The starting design is an antibody Fv directed at a DUF1488 domain-containing protein.

Target: MPLTRGRIGGYDSERMAFGFTMLNGDQTVECQISDAAMDELAGTRGTPSIARQGQFVALRDVIEQIASGIFDSGPLVKGATIRIFTKHIPKQRS

Starting design: VH: QVQLVQSGAEVKKPGESLKISCKGSGYNFNLYSVGWVRQKPGKGLEWVGIINLRFDVIRYSPSFQGLVTFSADKSSSTAYLQWSSLQASDTAIYYCARGGRGLLDLPLEVWGQGTTVTVSS VL: QSVLTQPPSASGTPGQRVTISCSGGSSDIGAGDVNWYQQLPATAPKLLIYNNNKRPSGVSDRFSGSKSGTSASLAISGLQSVDEADYFCAAVHFSSGLLLFGGGTKLTVL

Binder residues are marked VH or VL and numbered sequentially along each chain; unmarked residues are the target's. All structures and effects on binding here are computed predictions, not measurements.

CDR-H3 lies against the end of a target helix. The backbones of VH L103, VH L104 and VH D105 hydrogen-bond to the backbone at L41 and A42, while the leucines cover a nonpolar patch of L41, A42, A58, L59 and V62. In CDR-H2, VH R54 forms a salt bridge with E40, VH F55 rests against L41, I89 and P90, and VH R59 hydrogen-bonds to the backbone of A58. VH L31 meets Q92, and VL F94 meets Q55.

## Design 1: VL S95->T and VL S96->N

With VL S95->T and VL S96->N, the modelled complex seems about as tightly bound as the start, which remains the incumbent. In CDR-L3, threonine only grazes G54, V57 and A58, as serine does, and asparagine gives up a faint contact with A58. Neither larger side chain finds anything new to hold.

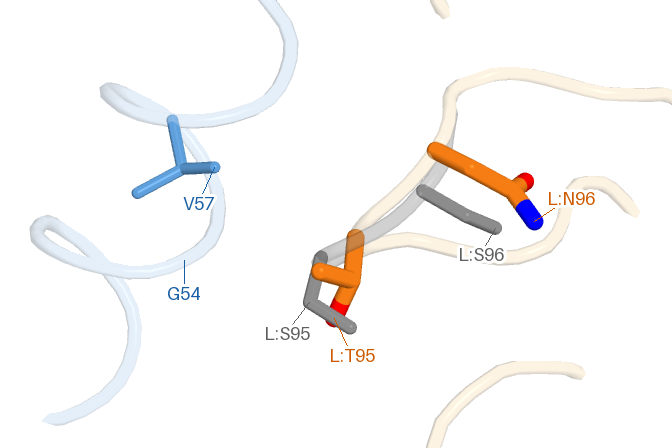
VL S95->T and VL S96->N near G54 and V57, with old side chains gray, new ones orange and target residues blue. These views use one predicted model apiece and draw its polar contacts as dashes; the description keeps to bonds found in a majority of the models.

## Design 2: VH L104->I and VL D33->W

In the variant with VH L104->I and VL D33->W, predicted binding is weaker than in the incumbent. Isoleucine keeps the backbone bond to A42 but loses contact with A58, perhaps because it branches closer to the main chain. In CDR-L1, tryptophan reaches T44 and T47 but removes a negative charge near R45. Either edit could be responsible, and neither is kept.

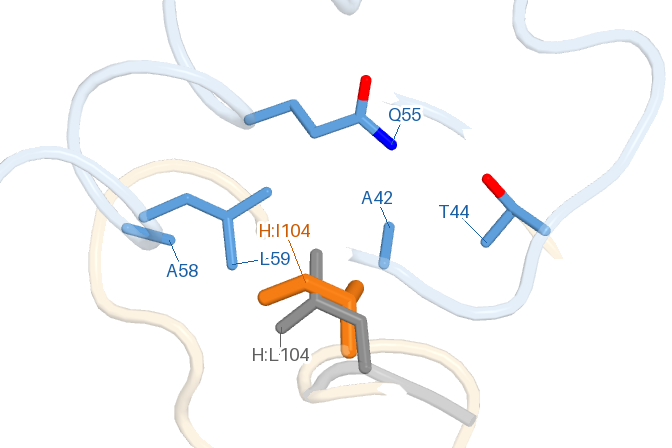
VH L104->I among A42, T44, Q55, A58 and L59.

## Design 3: VH R54->F

VH R54->F is predicted to make the binder stickier toward the target, giving a new incumbent. Arginine's salt bridge with E40 and hydrogen bond to the P90 backbone give way to a ring lying along P90, K91 and Q92. Elsewhere, VH R101 gains a hydrogen bond to Q92 and VL F94 reaches T47. A flat, nonpolar face probably gains more against this loop than a charged group that must compete with water.

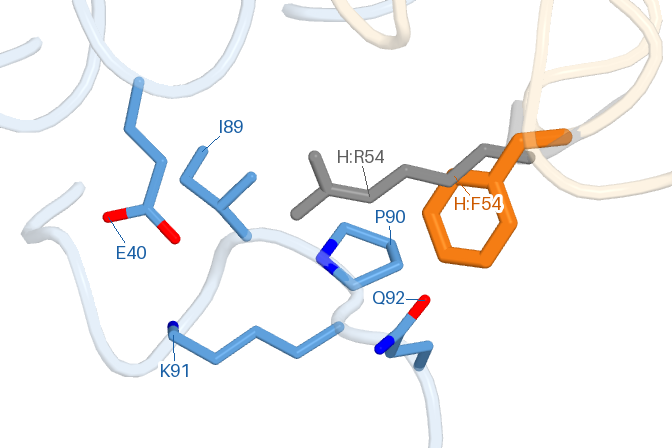
VH R54->F beside E40 and the stretch from I89 to Q92.

## Design 4: VH L31->D and VH F55->Y

For the variant with VH L31->D and VH F55->Y, the interface is expected to bind better, and both edits join the incumbent. In CDR-H1, aspartate gives up leucine's contact with Q92 and brushes the oppositely charged R93. Tyrosine covers L41 and P90 as phenylalanine does. VH F54 extends to R93, while VH R101 loses its bond to Q92. A better fit around R93 may explain the gain, but neither edit can be credited alone.

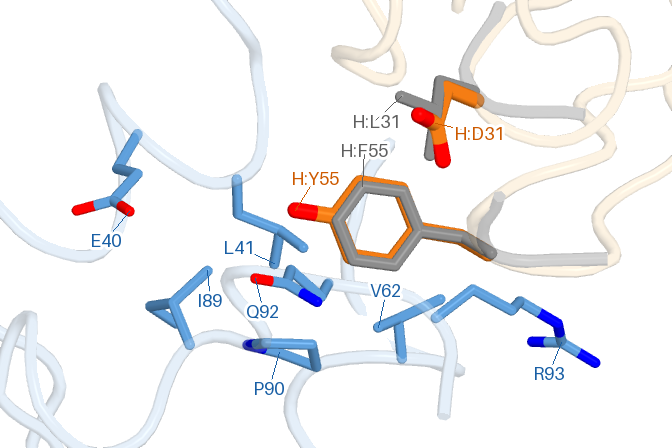
VH F55->Y and VH L31->D with target residues including L41, P90, Q92 and R93.

## Design 5: VL F94->S

Following VL F94->S, the complex is predicted to be less stable, so the incumbent stands. Phenylalanine spans T44, T47 and Q55, whereas serine only skims G54, Q55 and A58. A new backbone hydrogen bond between VL S95 and A58 apparently cannot replace the surface the ring buries.

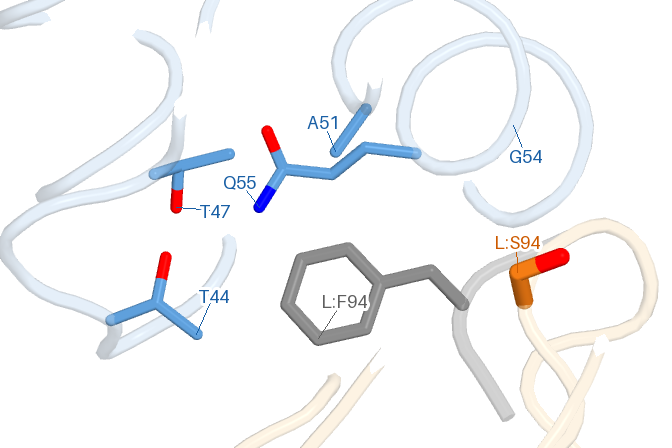
VL F94->S among T44, T47, A51, G54 and Q55.

## Design 6: VH D56->Y and VL S95->L

With VH D56->Y and VL S95->L, the modelled complex seems far more loosely bound, and both edits are dropped. In the incumbent, VH D56 of CDR-H2 forms a salt bridge with R93; neutral tyrosine finds no lasting partner. Leucine sits against G54 just as serine does. The incumbent's salt bridge between VL D33 and R45 also disappears. The lost charge pairs likely outweigh new ring contacts from VH Y55 to I89 and from VL F94 to G54.

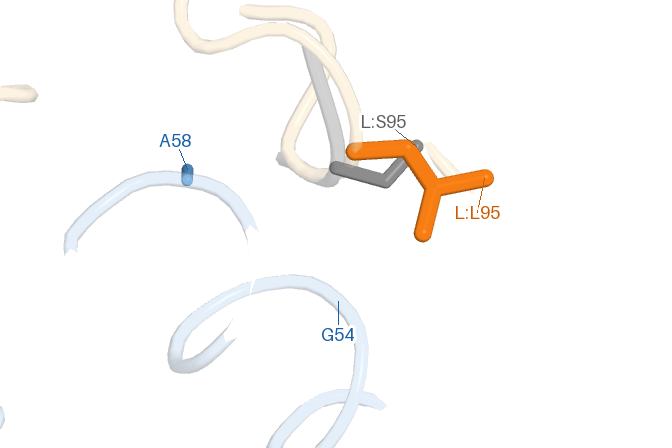
VL S95->L beside G54 and A58.

## Design 7: VH Y55->N

In the VH Y55->N variant, computed binding is far weaker than in the incumbent, which keeps its tyrosine. The variant cannot be placed reliably on the target, so its contacts are unknown. Asparagine is probably too small and polar to stand in for a ring against the nonpolar L41 and P90.

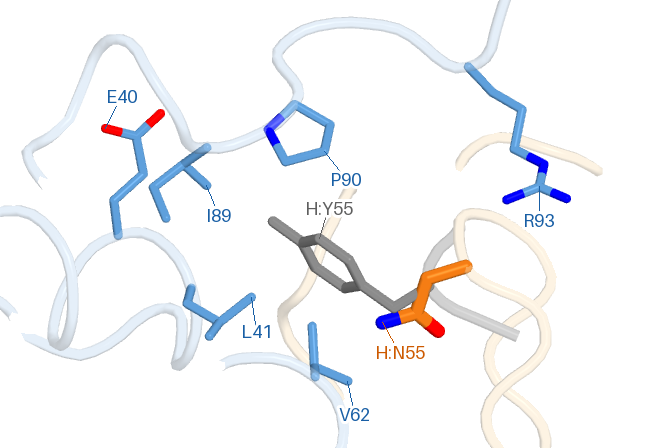
VH Y55->N laid onto the earlier design's pose, with target residues including L41, I89 and P90.

## Design 8: VH R59->D

For the VH R59->D variant, the interface is predicted to bind far worse, and the edit is discarded. Here too, no dependable arrangement of the complex emerges. Arginine donates a hydrogen bond to the backbone of A58; aspartate is shorter, oppositely charged and has no side-chain donor, which may explain the loss.

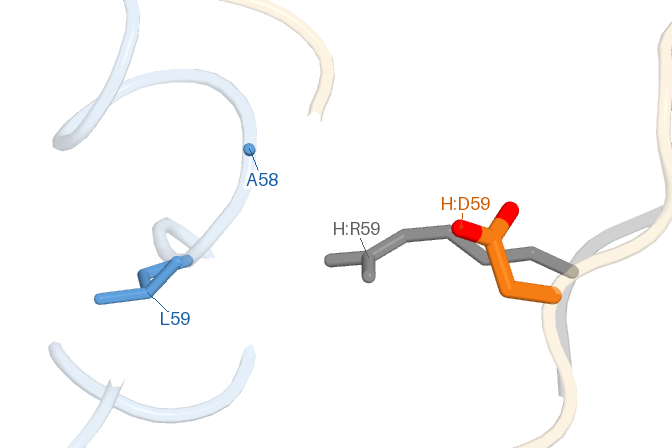
VH R59->D laid onto the earlier design's pose, beside A58 and L59.

## Design 9: VL D33->L

Following VL D33->L, the computed complex is far less stable, leaving the incumbent unchanged. Aspartate pairs with R45, while leucine has no charge to offer and makes no persistent contact. VL S95 also leaves G54, although VH Y55 picks up I89. As this edit comes alone, it suggests that the R45 salt bridge helps hold VL in place.

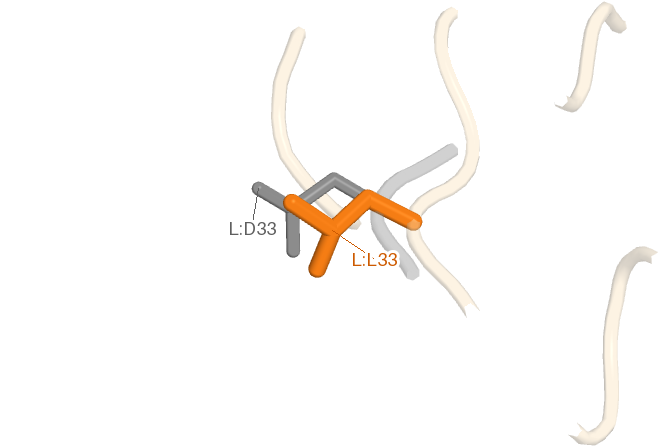
VL D33->L with the old binder laid onto the new pose and no target residue close enough to draw.

## Design 10: VH F54->R and VH E109->D

With VH F54->R and VH E109->D, the predicted complex seems much more loosely bound, and neither edit is kept. Arginine recovers the E40 salt bridge but gives up the ring's contacts from P90 to R93 and brings positive charge close to K91. VL loses contacts with T47 and G54. Neither acid at VH 109 in CDR-H3 steadily engages the target, so arginine is the likelier cause, though the pair leaves this open.

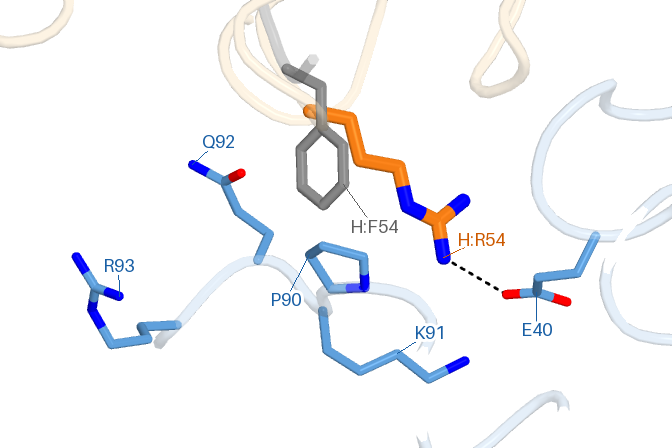
VH F54->R with E40 and the stretch from P90 to R93.

## Design 11: VH F54->Y

In the VH F54->Y variant, binding is expected to be weaker than in the incumbent, so phenylalanine stays. Phenylalanine lies along P90, K91, Q92 and R93, with a backbone hydrogen bond to R93; tyrosine merely leans on R93. The added hydroxyl, needing room and a polar partner, may shift the ring off the rest of the loop.

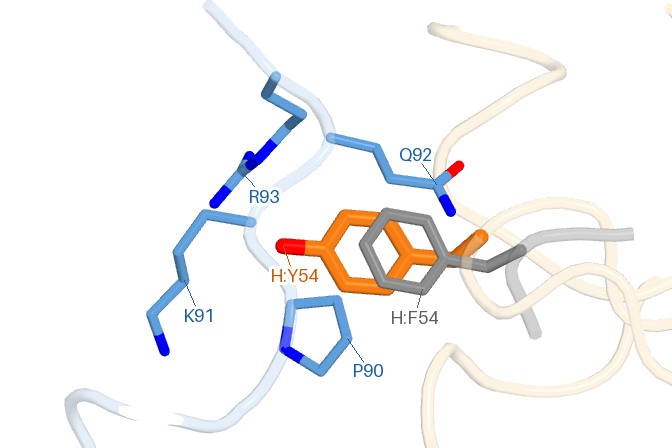
VH F54->Y beside P90, K91, Q92 and R93.

## Design 12: VH D56->E and VL F94->A

For the variant with VH D56->E and VL F94->A, the modelled interface binds far worse, and the incumbent stands. Glutamate keeps the charge yet loses the R93 salt bridge, suggesting that length matters too. Alanine leaves T44 and T47 and only brushes G54, Q55 and A58. VH F54 also slips off R93, and VL D33 parts from R45. New contacts, including a hydrogen bond from VH Y55 to the E40 backbone, do not compensate. The two edits' effects cannot be separated.

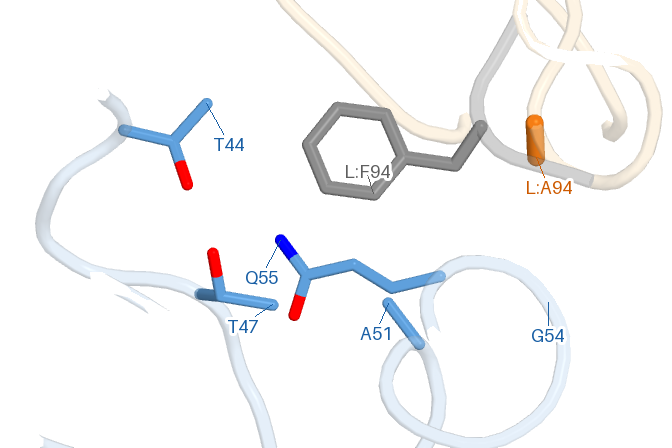
VL F94->A among T44, T47, A51, G54 and Q55.

## Design 13: VH F54->I

VH F54->I is predicted to render the binder far less sticky, and it is not kept. Isoleucine holds none of phenylalanine's contacts from P90 to R93 and forms no stable replacements. Hydrophobicity alone seems insufficient here: the loop appears to need the reach and flat face of the ring.

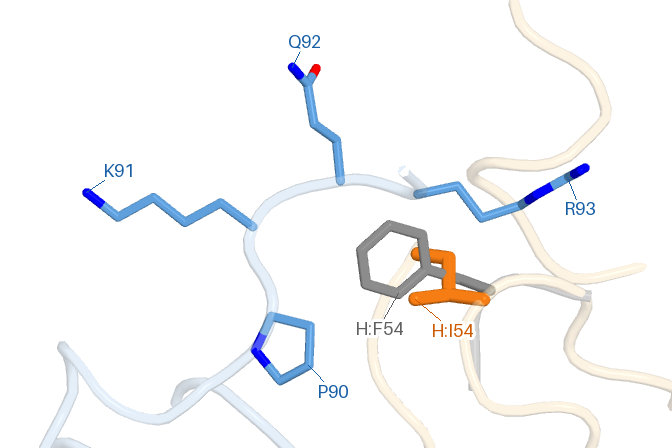
VH F54->I beside P90, K91, Q92 and R93.

## Design 14: VH P107->K

For the VH P107->K variant, the interface is computed to bind better, making this the new incumbent. Neither proline nor lysine at this CDR-H3 position is in sustained touch with the target, so the contacts do not explain the gain. One possibility is that removing proline's backbone constraint lets the loop settle more easily.

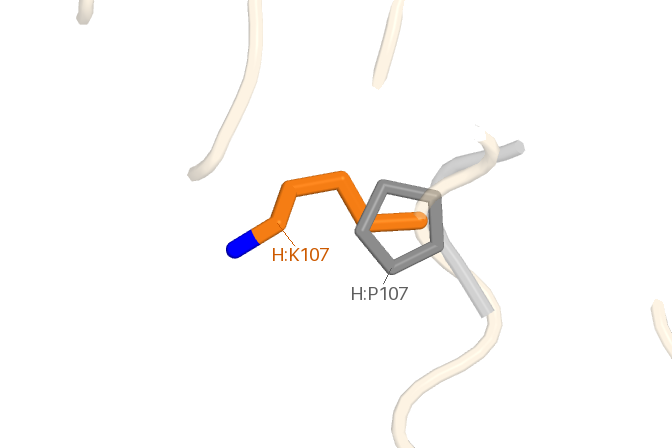
VH P107->K, with no target residue close enough to draw.

## Design 15: VH L103->Y and VH L104->Q

Following VH L103->Y and VH L104->Q, the complex is predicted to be far less stable, and both leucines stay. Tyrosine meets A58 and L59 but loses the packing against L41 and V62 and the backbone bond to A42. Glutamine holds A42 but lets go of A58 and L59. Elsewhere, VH Y55 reaches V62 and VL S95 leaves G54. Added bulk and polarity probably suit this nonpolar patch poorly, though each edit's share is unknown.

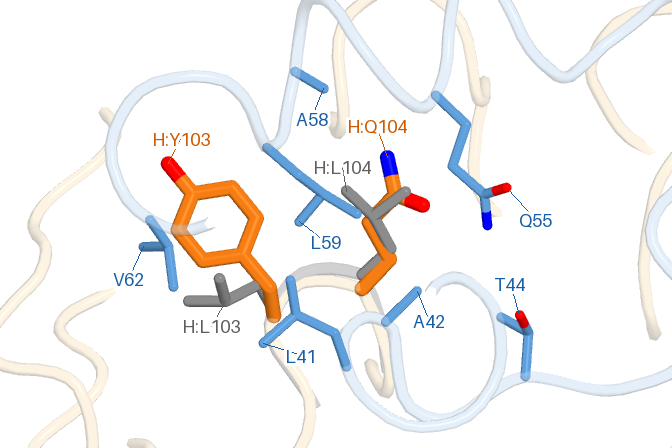
VH L103->Y and VH L104->Q with target residues including L41, A42, A58, L59 and V62.

## Design 16: VL N51->Q

With VL N51->Q, the modelled complex seems about as tightly bound, and the incumbent is retained. Both amides rest against R45 from CDR-L2, but only asparagine adds a backbone hydrogen bond to it. That bond appears to contribute little.

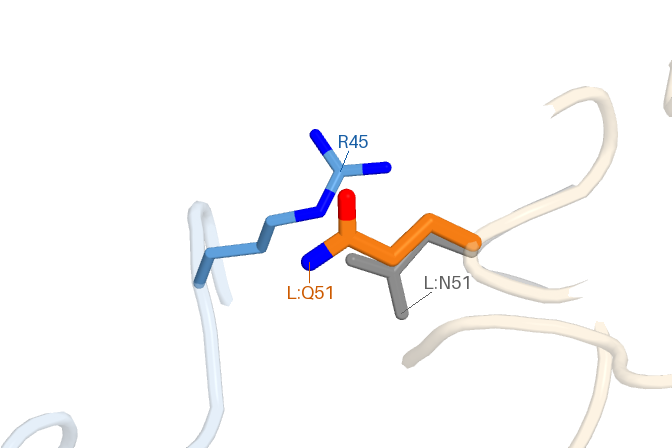
VL N51->Q beside R45.

## Design 17: VH G102->F

In the VH G102->F variant, predicted binding is far weaker than in the incumbent, and glycine stays. Glycine just grazes L41, A42 and G43. Phenylalanine presses against E40, A42 and G43, and CDR-H2 gains polar contacts with R93, but neighbouring VH L103 loses its backbone bond to A42. The ring may wedge the two backbones apart, costing more than the added contacts return.

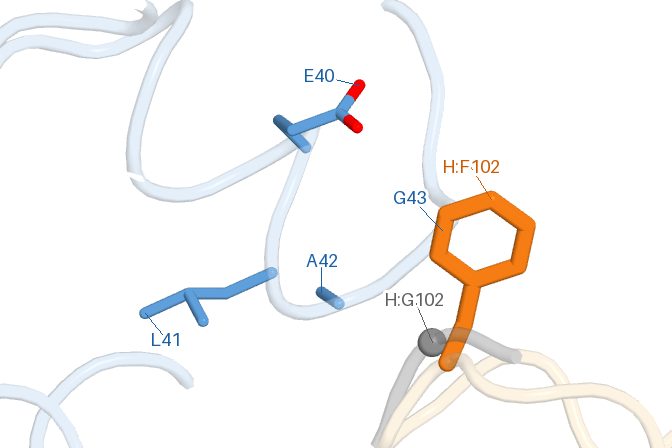
VH G102->F beside E40, L41, A42 and G43.

## The best design and what the target wants

Design 14 is the best overall, and is predicted to bind far better than the start, with a confidently modelled interface. It carries VH L31->D, VH R54->F, VH F55->Y and VH P107->K.

Final design: VH: QVQLVQSGAEVKKPGESLKISCKGSGYNFNDYSVGWVRQKPGKGLEWVGIINLFYDVIRYSPSFQGLVTFSADKSSSTAYLQWSSLQASDTAIYYCARGGRGLLDLKLEVWGQGTTVTVSS VL: QSVLTQPPSASGTPGQRVTISCSGGSSDIGAGDVNWYQQLPATAPKLLIYNNNKRPSGVSDRFSGSKSGTSASLAISGLQSVDEADYFCAAVHFSSGLLLFGGGTKLTVL

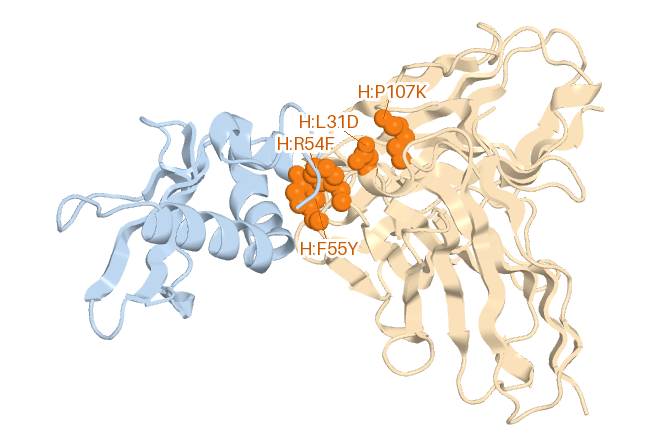
The whole final complex, with the target pale blue, the binder pale orange and side chains that differ from the start as orange spheres.

The predictions favor a CDR-H3 that pairs its backbone closely with L41 and A42, with glycine at VH 102 and leucines at VH 103 and VH 104 covering the nonpolar patch. Lysine is preferred to proline at VH 107, without direct contact.

Around this core they favor aromatic rings: phenylalanine specifically at VH 54 along the P90 to R93 loop, a ring at VH 55 over L41 and P90 (tyrosine, alongside aspartate at VH 31), and phenylalanine at VL 94 against T44, T47 and Q55. The main polar anchors are VH R59 to the A58 backbone and VL D33 to R45. Aspartate at VH 56 also looks worth keeping, although it is edited only in pairs and its R93 salt bridge is not a steady feature of the final complex.

Conservative edits at VL 51, VL 95 and VL 96 make little predicted difference. The predictions disfavor shrinking the rings, removing or reversing the anchors' charges, and adding bulk or polarity where CDR-H3 meets the target.